The target is a response regulatory domain-containing protein from Candidatus Firestonebacteria, and the binder is a 67-residue miniprotein.

Target sequence: MKTILVVDDEENIRQLYSEAFKEEGYNVLLAATGTEGLEMASKNTVDLIILDIRLPDIDGLSVLEKLSRDNKKEVPPVILNSAYSGYENNSNVWLAEKYLIKSGDLEELKNTVKKIVERK

Starting binder sequence: HLSESEQQRLRLLEYMKEIVKDFPGSEEEKAKLRKQLELFEKAFPKGDVAAQKKAFKEHMRLKRALQ

Predicted complex (target, then binder):
Amino acid sequence: MKTILVVDDEENIRQLYSEAFKEEGYNVLLAATGTEGLEMASKNTVDLIILDIRLPDIDGLSVLEKLSRDNKKEVPPVILNSAYSGYENNSNVWLAEKYLIKSGDLEELKNTVKKIVERK
Amino acid sequence: HLSESEQQRLRLLEYMKEIVKDFPGSEEEKAKLRKQLELFEKAFPKGDVAAQKKAFKEHMRLKRALQ
Repeated sequence: MKTILVVDDEENIRQLYSEAFKEEGYNVLLAATGTEGLEMASKNTVDLIILDIRLPDIDGLSVLEKLSRDNKKEVPPVILNSAYSGYENNSNVWLAEKYLIKSGDLEELKNTVKKIVERK
Repeated sequence: HLSESEQQRLRLLEYMKEIVKDFPGSEEEKAKLRKQLELFEKAFPKGDVAAQKKAFKEHMRLKRALQ
């Protein structure tokens, strides 16, 4: 069973994604802040991270850099999930497997997660 | 005097170097990773961000594929 960590400060988003991915057969871990996301990624076996860029404590691009530079643990693939376009000029985005704009249609997110998690 | 974006790409370059240094595979596999590192470095003075992105993404793809 694969484990997905959702890092997003909006409770509605965390619950929506938790329900959707649990229905798809994943374990789901939730974090409301970047610091909590880093802690959960350190303490748990995580197969993929869905990471919001705008977080209350530290921005998600900084979270992504910290995850990638931690050489004590292999970094799971990260999907950046943002309400905004325009971050593509920040090269920290290149550390992510995919950059997706938040939308009301979860199909792209679910398909992207499935493709990344199920590849060999 | 380096811009913030240039400083970030330098940190990515250092990360690519760490990946090659720590890579557990053969020297032939490391050479494939080093080729992308060299392409990234070569693109830096030209300001060719698209070439840097391409080289970085291929470096990461190779790291995953060769493990």

All structures described here are computed models, and whether a mutation strengthens, weakens or preserves binding is likewise a computed judgment, not a measurement.

Trial 1 combines two mutations in the binder's first helix, Tyr15→Leu and Asp22→Asn. The pair ranks higher than the starting design and becomes the working design. Tyr15 originally lies against the target's Ser68, Arg69 and Leu95, and its side chain hydrogen-bonds to the backbone of Ser68. Leu15 keeps the contacts with Ser68 and Arg69 but loses the hydrogen bond and the contact with Leu95. Asp22 has no steady partner, whereas Asn22 lightly touches the target's Asn71. Elsewhere, binder Lys57 now rests against Trp94. These modest changes do not fully explain the gain, and the two mutations cannot be credited separately.

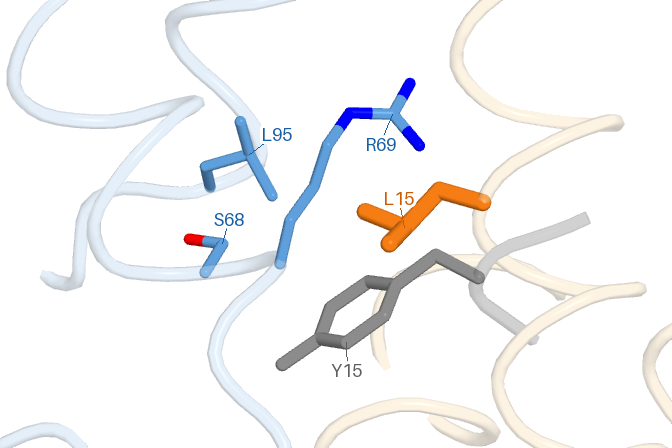
Close-up of Tyr15→Leu, with the old side chain in gray, the new one in orange and target residues Ser68, Arg69 and Leu95 in blue. The close-ups each come from a single predicted structure, whose polar contacts are dashed; the discussion ignores those that don't recur across predictions.

Trial 2 introduces Arg9→His and Arg11→Thr, both in helix 1. The modelled interface deteriorates badly, and the working design is unchanged. In that design, Arg9 lies along the target's Trp94, while Arg11 makes a hydrogen bond from its own backbone to Arg69. The variant is not placed reliably on the target, so no replacement contacts can be read. Both mutations remove a long, positively charged side chain, which probably costs the helix some of its reach, but the trial does not show which loss matters more.

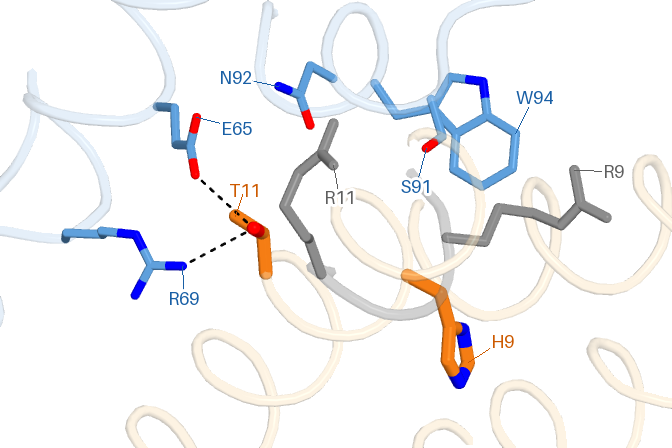
Close-up of Arg9→His and Arg11→Thr, with target residues Glu65, Arg69, Ser91, Asn92 and Trp94.

Trial 3 pairs Phe40→His in helix 2 with Arg64→Glu in helix 3. This variant ranks far lower, and the working design stands. Phe40 makes only a slight contact with the target's Trp94. Arg64 sits near the target's Arg119, a pairing of like charges that glutamate might be expected to relieve. The model nevertheless finds no dependable placement for the variant. Arg64 also lies in the neighborhood of the target's acidic Glu97, so a likely reason is that a negative charge is unwelcome there, although the change at position 40 may contribute.

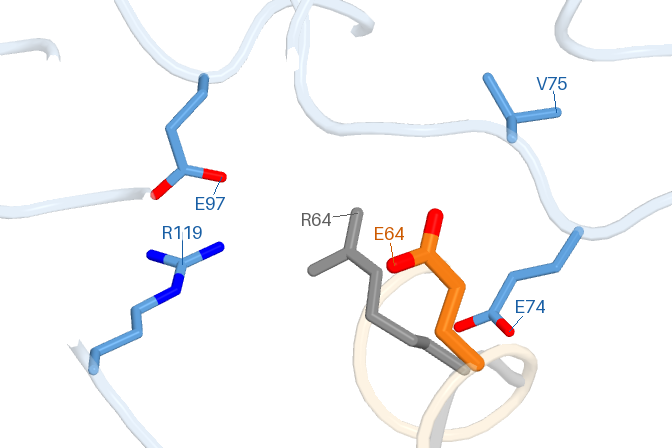
Close-up of Arg64→Glu, with the variant laid onto the earlier design's pose and target residues Glu74, Val75, Glu97 and Arg119 shown.

Trial 4 tests Leu15→Phe in helix 1 together with Gln52→Ile in helix 3. The result is a lower rank, though not a collapse in rank, and neither mutation is kept. Leu15 lies against the target's Ser68 and Arg69, and Gln52 covers part of Trp94. The variant's position on the target is too uncertain to show what the new side chains touch. Phenylalanine may suffer because it restores the bulk of the original tyrosine without the hydroxyl group that bonded to Ser68; the contribution of Ile52 remains unresolved.

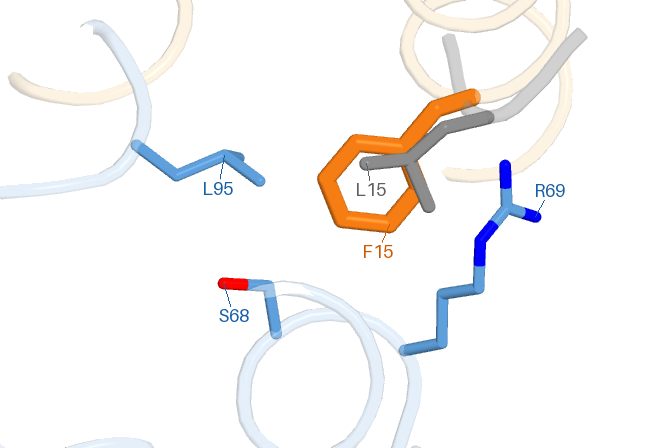
Close-up of Leu15→Phe, with target residues Ser68, Arg69 and Leu95.

Trial 5 places two positive charges in the interface, Leu12→Arg in helix 1 and Phe56→Lys in helix 3. The pair ranks far lower and is set aside. In the working design, Leu12 contacts the target's Ser91, Trp94 and Leu95, and Phe56 covers Trp94 and Leu95 from the other helix. With both replaced, the model no longer settles on a trustworthy pose. The probable cause is the exchange of nonpolar side chains for charged ones against a largely nonpolar patch, but the trial cannot divide the damage between the two positions.

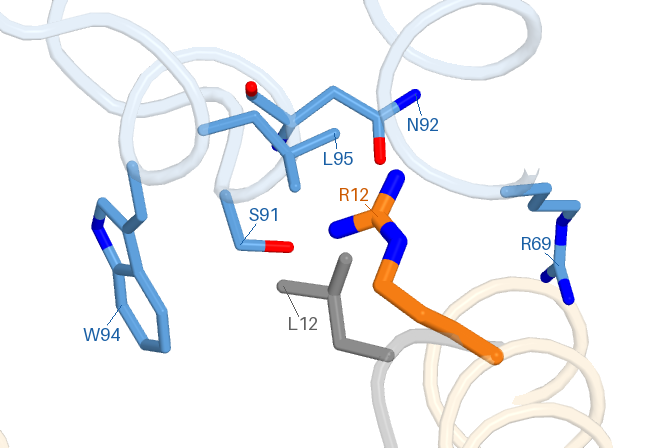
Close-up of Leu12→Arg, with the variant laid onto the earlier design's pose and target residues Arg69, Ser91, Asn92, Trp94 and Leu95 shown.

Trial 6 makes a single mutation in helix 2, Leu37→Glu. The modelled interface improves, and Glu37 is carried forward. Neither the old leucine nor the new glutamate has a steady contact with the target, so the benefit does not come from a direct interaction. What changes is nearby: Phe40 now lies firmly against the target's Trp94, and Met60 reaches Leu95. One plausible reading is that a charged residue suits an position away from the target better than an exposed nonpolar one, but the contacts do not establish this.

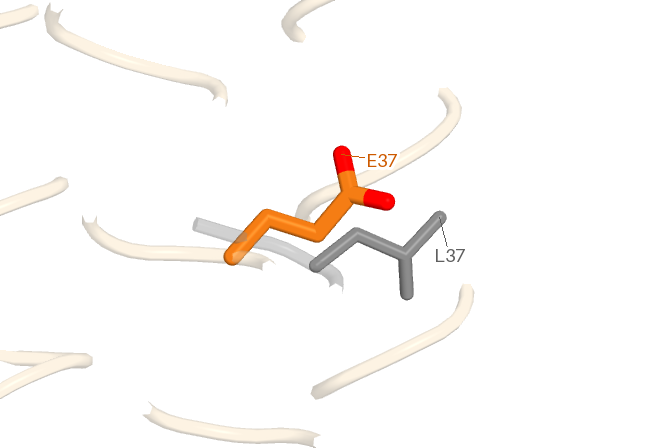
Close-up of Leu37→Glu, where no target residue is close enough to be drawn.

Trial 7 joins Leu12→Gln in helix 1 with Phe40→Leu in helix 2. The variant falls far below the working design, which is retained. Leu12 touches the target's Ser91, Trp94 and Leu95, while Phe40 rests on Trp94. No reliable arrangement emerges once both are changed. Glutamine is uncharged but still polar, so it probably suits Trp94 and Leu95 less well than leucine does. Replacing Phe40 also removes an aromatic ring from Trp94, and the two effects remain entangled.

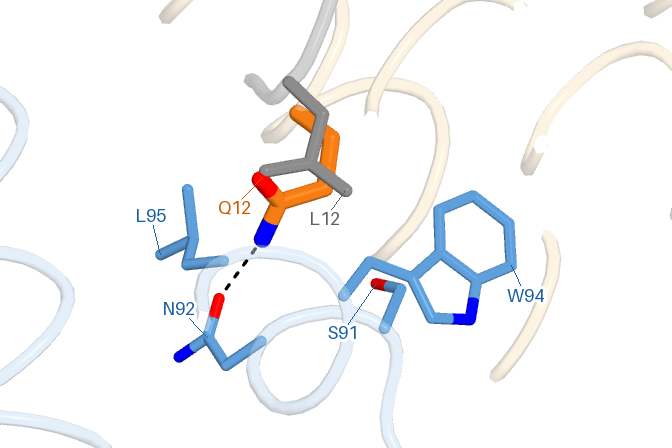
Close-up of Leu12→Gln, with target residues Ser91, Asn92, Trp94 and Leu95.

Trial 8 changes one residue near the start of helix 1, Gln8→Leu. It ranks far lower, so Gln8 stays. The glutamine makes only light contact with the target's Asn90, Ser91 and Asn92, yet replacing it leaves the model without a convincing pose. Because this mutation stands alone, the predicted loss belongs to it. The likely reason is polarity: leucine cannot offer hydrogen bonds to this polar stretch of the target.

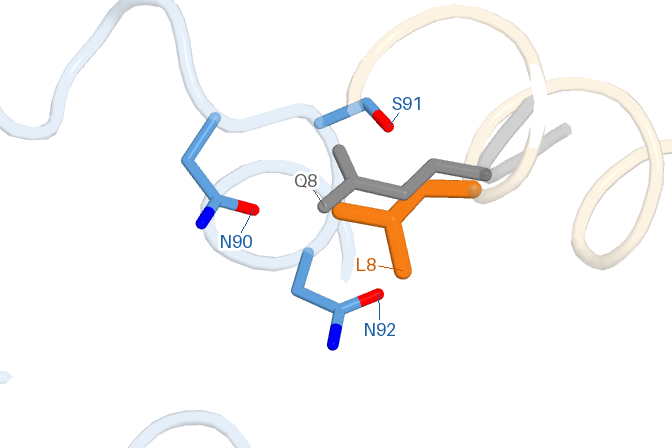
Close-up of Gln8→Leu, with target residues Asn90, Ser91 and Asn92.

Trial 9 alters two aromatic residues, with Phe40→His in helix 2 and Phe56→Tyr in helix 3. The modelled interface is much worse, and both phenylalanines remain. Phe40 lies against the target's Trp94, and Phe56 contacts both Trp94 and Leu95. The variant cannot be positioned with confidence. Both replacements keep a ring but add polarity, which may be poorly suited to these nonpolar surroundings. Which of the two does more harm is unknown.

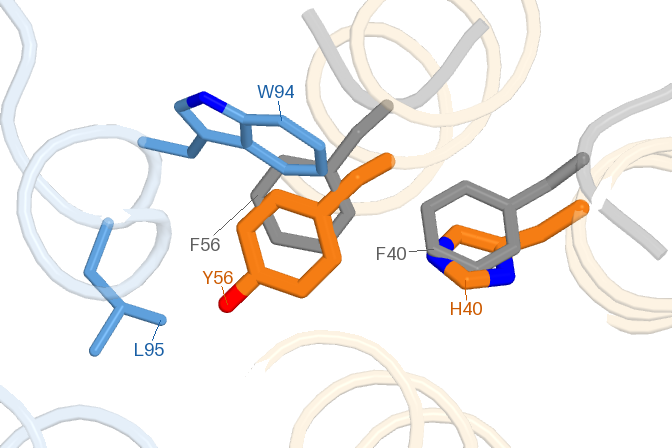
Close-up of Phe40→His and Phe56→Tyr, with target residues Trp94 and Leu95.

Trial 10 combines Leu15→Val in helix 1 with Gln67→His at the binder's C-terminal end. The pair ranks far lower, and the working design is kept. Leu15 contacts the target's Ser68 and Arg69, whereas Gln67 only grazes Glu74. The model gives no dependable view of the new contacts. Valine is shorter than leucine and probably reaches the target less well, but the histidine may also play a part.

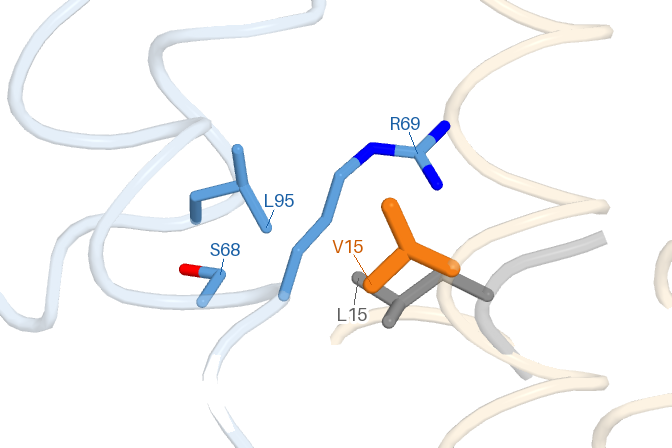
Close-up of Leu15→Val, with target residues Ser68, Arg69 and Leu95.

Trial 11 introduces Arg64→Lys in helix 3 and Gln67→Tyr at the C-terminal end. The variant ranks far lower despite having contacts that can be read, and it is not adopted. Arg64 forms a salt bridge with the target's Glu97 while sitting close to the like-charged Arg119. Lys64 keeps the positive charge but makes only faint contact with Glu74 and Glu97. Tyr67 gains a fuller contact with Glu74, while Met60 loses Leu95. The weakened link to Glu97 is a likely contributor, suggesting that positive charge alone does not replace arginine here.

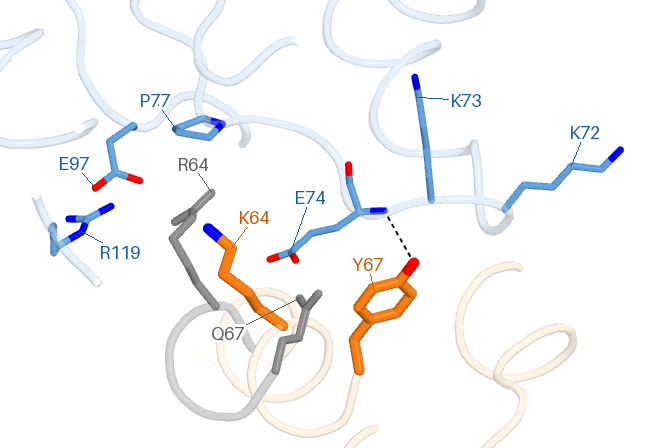
Close-up of Arg64→Lys and Gln67→Tyr, with target residues Lys72, Lys73, Glu74, Pro77, Glu97 and Arg119.

Trial 12 pairs Lys32→Ile in helix 2 with Phe56→Val in helix 3. This combination ranks far higher and becomes the working design. Position 32 has no steady target contact before or after. Phe56 covers the target's Trp94 and Leu95; Val56 keeps Trp94 only. Helix 1 shifts its contacts as well: Leu15 exchanges Ser68 for Leu95, and Ile19 now lies on Arg69 and hydrogen-bonds through its backbone to Asn71. In return, Arg11 loses its salt bridge with Glu65 and its backbone bond to Arg69. The smaller valine may allow the helices to settle more favorably, although Ile32 was introduced at the same time.

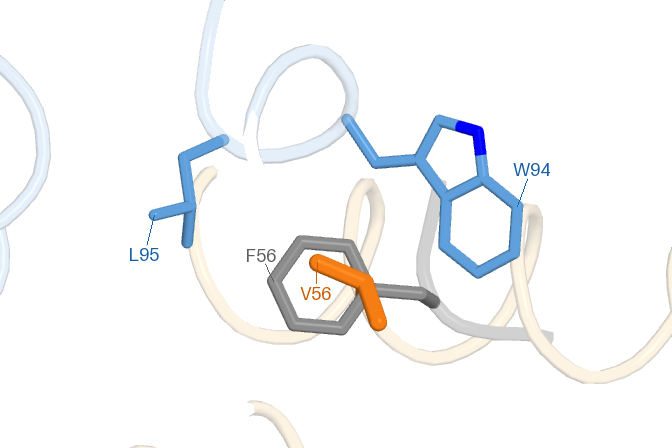
Close-up of Phe56→Val, with target residues Trp94 and Leu95.

Trial 13 brings together Arg9→Gln in helix 1 and Gln52→Met in helix 3. It ranks far lower, leaving the working design in place. Both original side chains lie against the target's Trp94. The new ones have no trustworthy contacts to describe, because the variant's pose is uncertain. Glutamine is shorter than arginine and lacks its charge, which may weaken the contact at position 9. The trial alone cannot say whether Met52 helps or hurts.

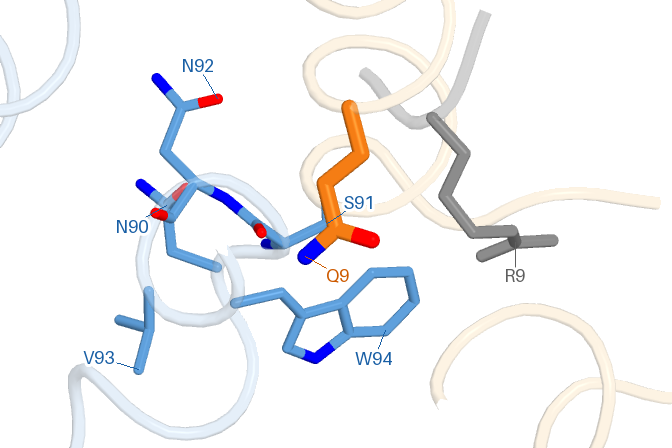
Close-up of Arg9→Gln, with the variant laid onto the earlier design's pose and target residues Asn90, Ser91, Asn92, Val93 and Trp94 shown.

Trial 14 makes Asn22→Phe at the end of helix 1 and Gln52→Glu in helix 3. The modelled interface deteriorates sharply, and both original residues stay. Asn22 brushes the target's Asn71, while Gln52 lies on Trp94. The variant has no well-defined placement. A large nonpolar ring is probably a poor partner for Asn71, but the negative charge introduced beside Trp94 could be equally important.

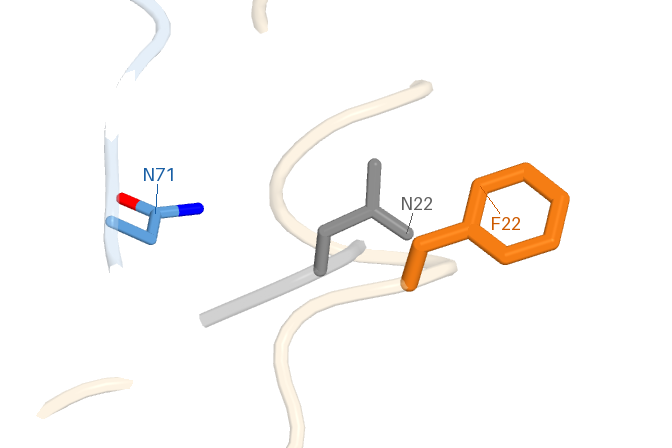
Close-up of Asn22→Phe, with the variant laid onto the earlier design's pose and target residue Asn71 shown.

Trial 15 places Gln52→Met and His59→Phe together in helix 3. The pair ranks higher and is carried forward. Met52 retains the contact with the target's Trp94, and position 59 has no steady target contact with either residue. Gln67 gains a hydrogen bond from its side chain to the backbone of Lys73, while Lys63 loses its contact and hydrogen bond with Asn71. Methionine's nonpolar, flexible side chain may suit Trp94 better than glutamine, but Phe59 could contribute indirectly.

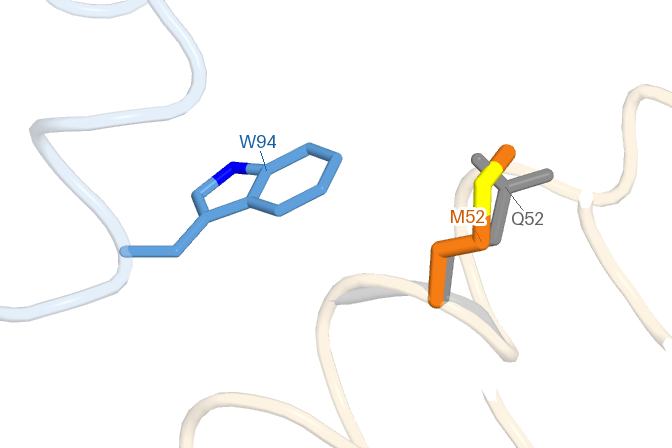
Close-up of Gln52→Met, with target residue Trp94.

Trial 16 consists of Arg64→Gln alone, in helix 3. The variant ranks far lower, and arginine is retained. Arg64 lies against the target's Pro76 and Pro77 and forms a salt bridge with Glu97. With glutamine, the model loses its confident placement. The neutral side chain cannot form that salt bridge, which is the most likely reason for the predicted loss, and here no second mutation clouds the comparison.

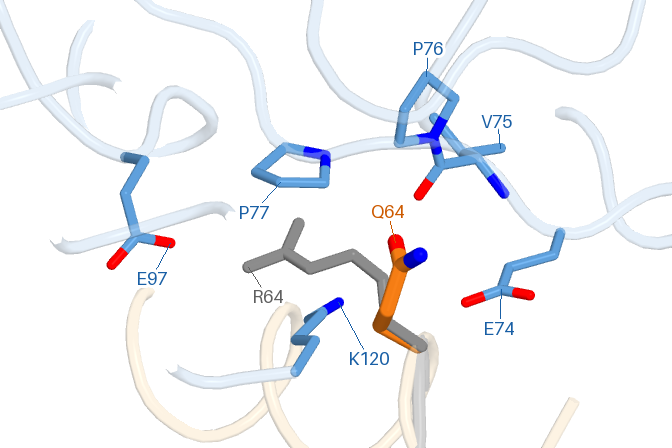
Close-up of Arg64→Gln, with the variant laid onto the earlier design's pose and target residues Glu74, Val75, Pro76, Pro77, Glu97 and Lys120 shown.

Trial 17 tests Met52→Gln and Val56→Phe, restoring the starting residues at two positions in helix 3. The result ranks far lower, so Met52 and Val56 remain. Gln52 still touches the target's Trp94, and Phe56, like Val56, contacts Trp94 and Leu95. Lys57 even gains a side-chain hydrogen bond to the backbone of Trp94. The losses lie in helix 1, where Leu12 and Leu15 leave Leu95 and Ile19 leaves Arg69. The larger phenylalanine may disturb this packing, but the change at position 52 prevents a firm assignment.

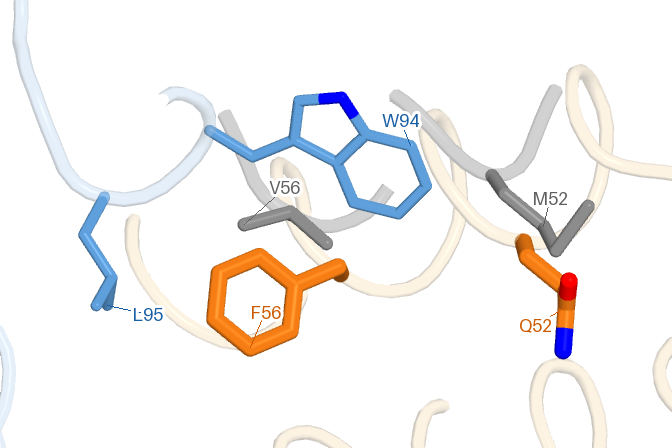
Close-up of Met52→Gln and Val56→Phe, with target residues Trp94 and Leu95.

Trial 18 joins Ala31→Gln in helix 2 with Val56→Phe in helix 3. It also ranks far lower, and the working design does not change. Position 31 has no steady target contact in either form. Phe56 again touches Trp94 and Leu95, and Lys57 again gains the bond to the backbone of Trp94. Against this, Leu15 and Met60 lose Leu95, and Ile19 loses Arg69. The bulk of phenylalanine is again a plausible cause, though an indirect effect of Gln31 cannot be excluded.

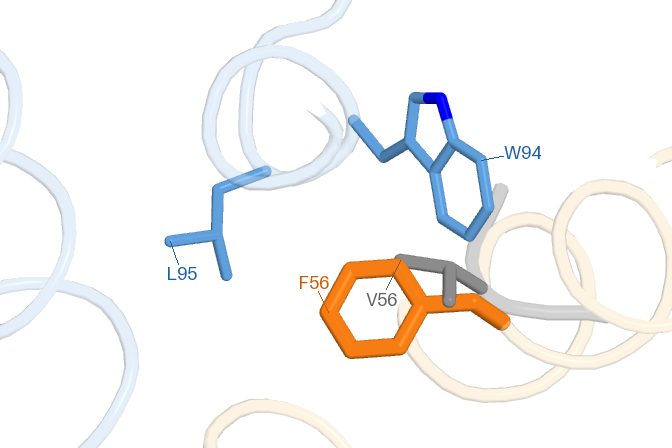
Close-up of Val56→Phe, with target residues Trp94 and Leu95.

The best design overall is the one from trial 15, which ranks far higher than the starting design and has a confidently modelled interface. It carries Leu15, Asn22, Ile32, Glu37, Met52, Val56 and Phe59.

Final binder sequence: HLSESEQQRLRLLELMKEIVKNFPGSEEEKAILRKQEELFEKAFPKGDVAAMKKAVKEFMRLKRALQ

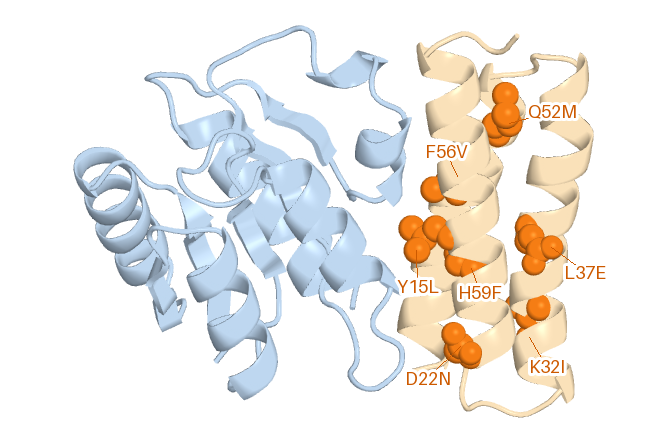
The whole final complex, with the target in pale blue, the binder in pale orange and the side chains that differ from the start as orange spheres.

The predictions favor a binder that covers the target's Trp94 and Leu95 with well-fitted nonpolar side chains from two helices. Leu12, Leu15, Met52, Val56 and Met60 form the center of this contact, supported by Val49 and Lys53 against Trp94. At position 12, both polar replacements rank far lower, though always alongside another mutation. At position 15, leucine is preferred to the tyrosine, phenylalanine and valine tried, again only in paired comparisons. Position 56 favors valine: phenylalanine ranks far lower in both attempts to restore it, despite touching the same target residues. Methionine at position 52 appears in one pair that ranks higher and one that ranks far lower, so its benefit depends on context or on its partner.

Around this center, the predictions favor specific polar contacts. Arg64 is the clearest case: it pairs with Glu97 and lies on Pro76 and Pro77, and glutamine alone is enough to lower the rank greatly. Lysine and glutamate also fare badly there, though in pairs. Gln8 should remain polar beside Asn90, since leucine alone is strongly disfavored. Glu18 pairs with Arg69, while Lys57 and Lys63 use their side chains to bond to the target's backbone; these three are never varied, so their importance is inferred from the contacts alone. Near Asn71, a small polar residue such as Asn22 is compatible with the best model.

The predictions advise against placing charge in the Trp94 and Leu95 patch, against adding bulk at position 56, and against judging a mutation only by the contacts it makes itself. Glu37 touches nothing on the target, yet it alone raises the rank.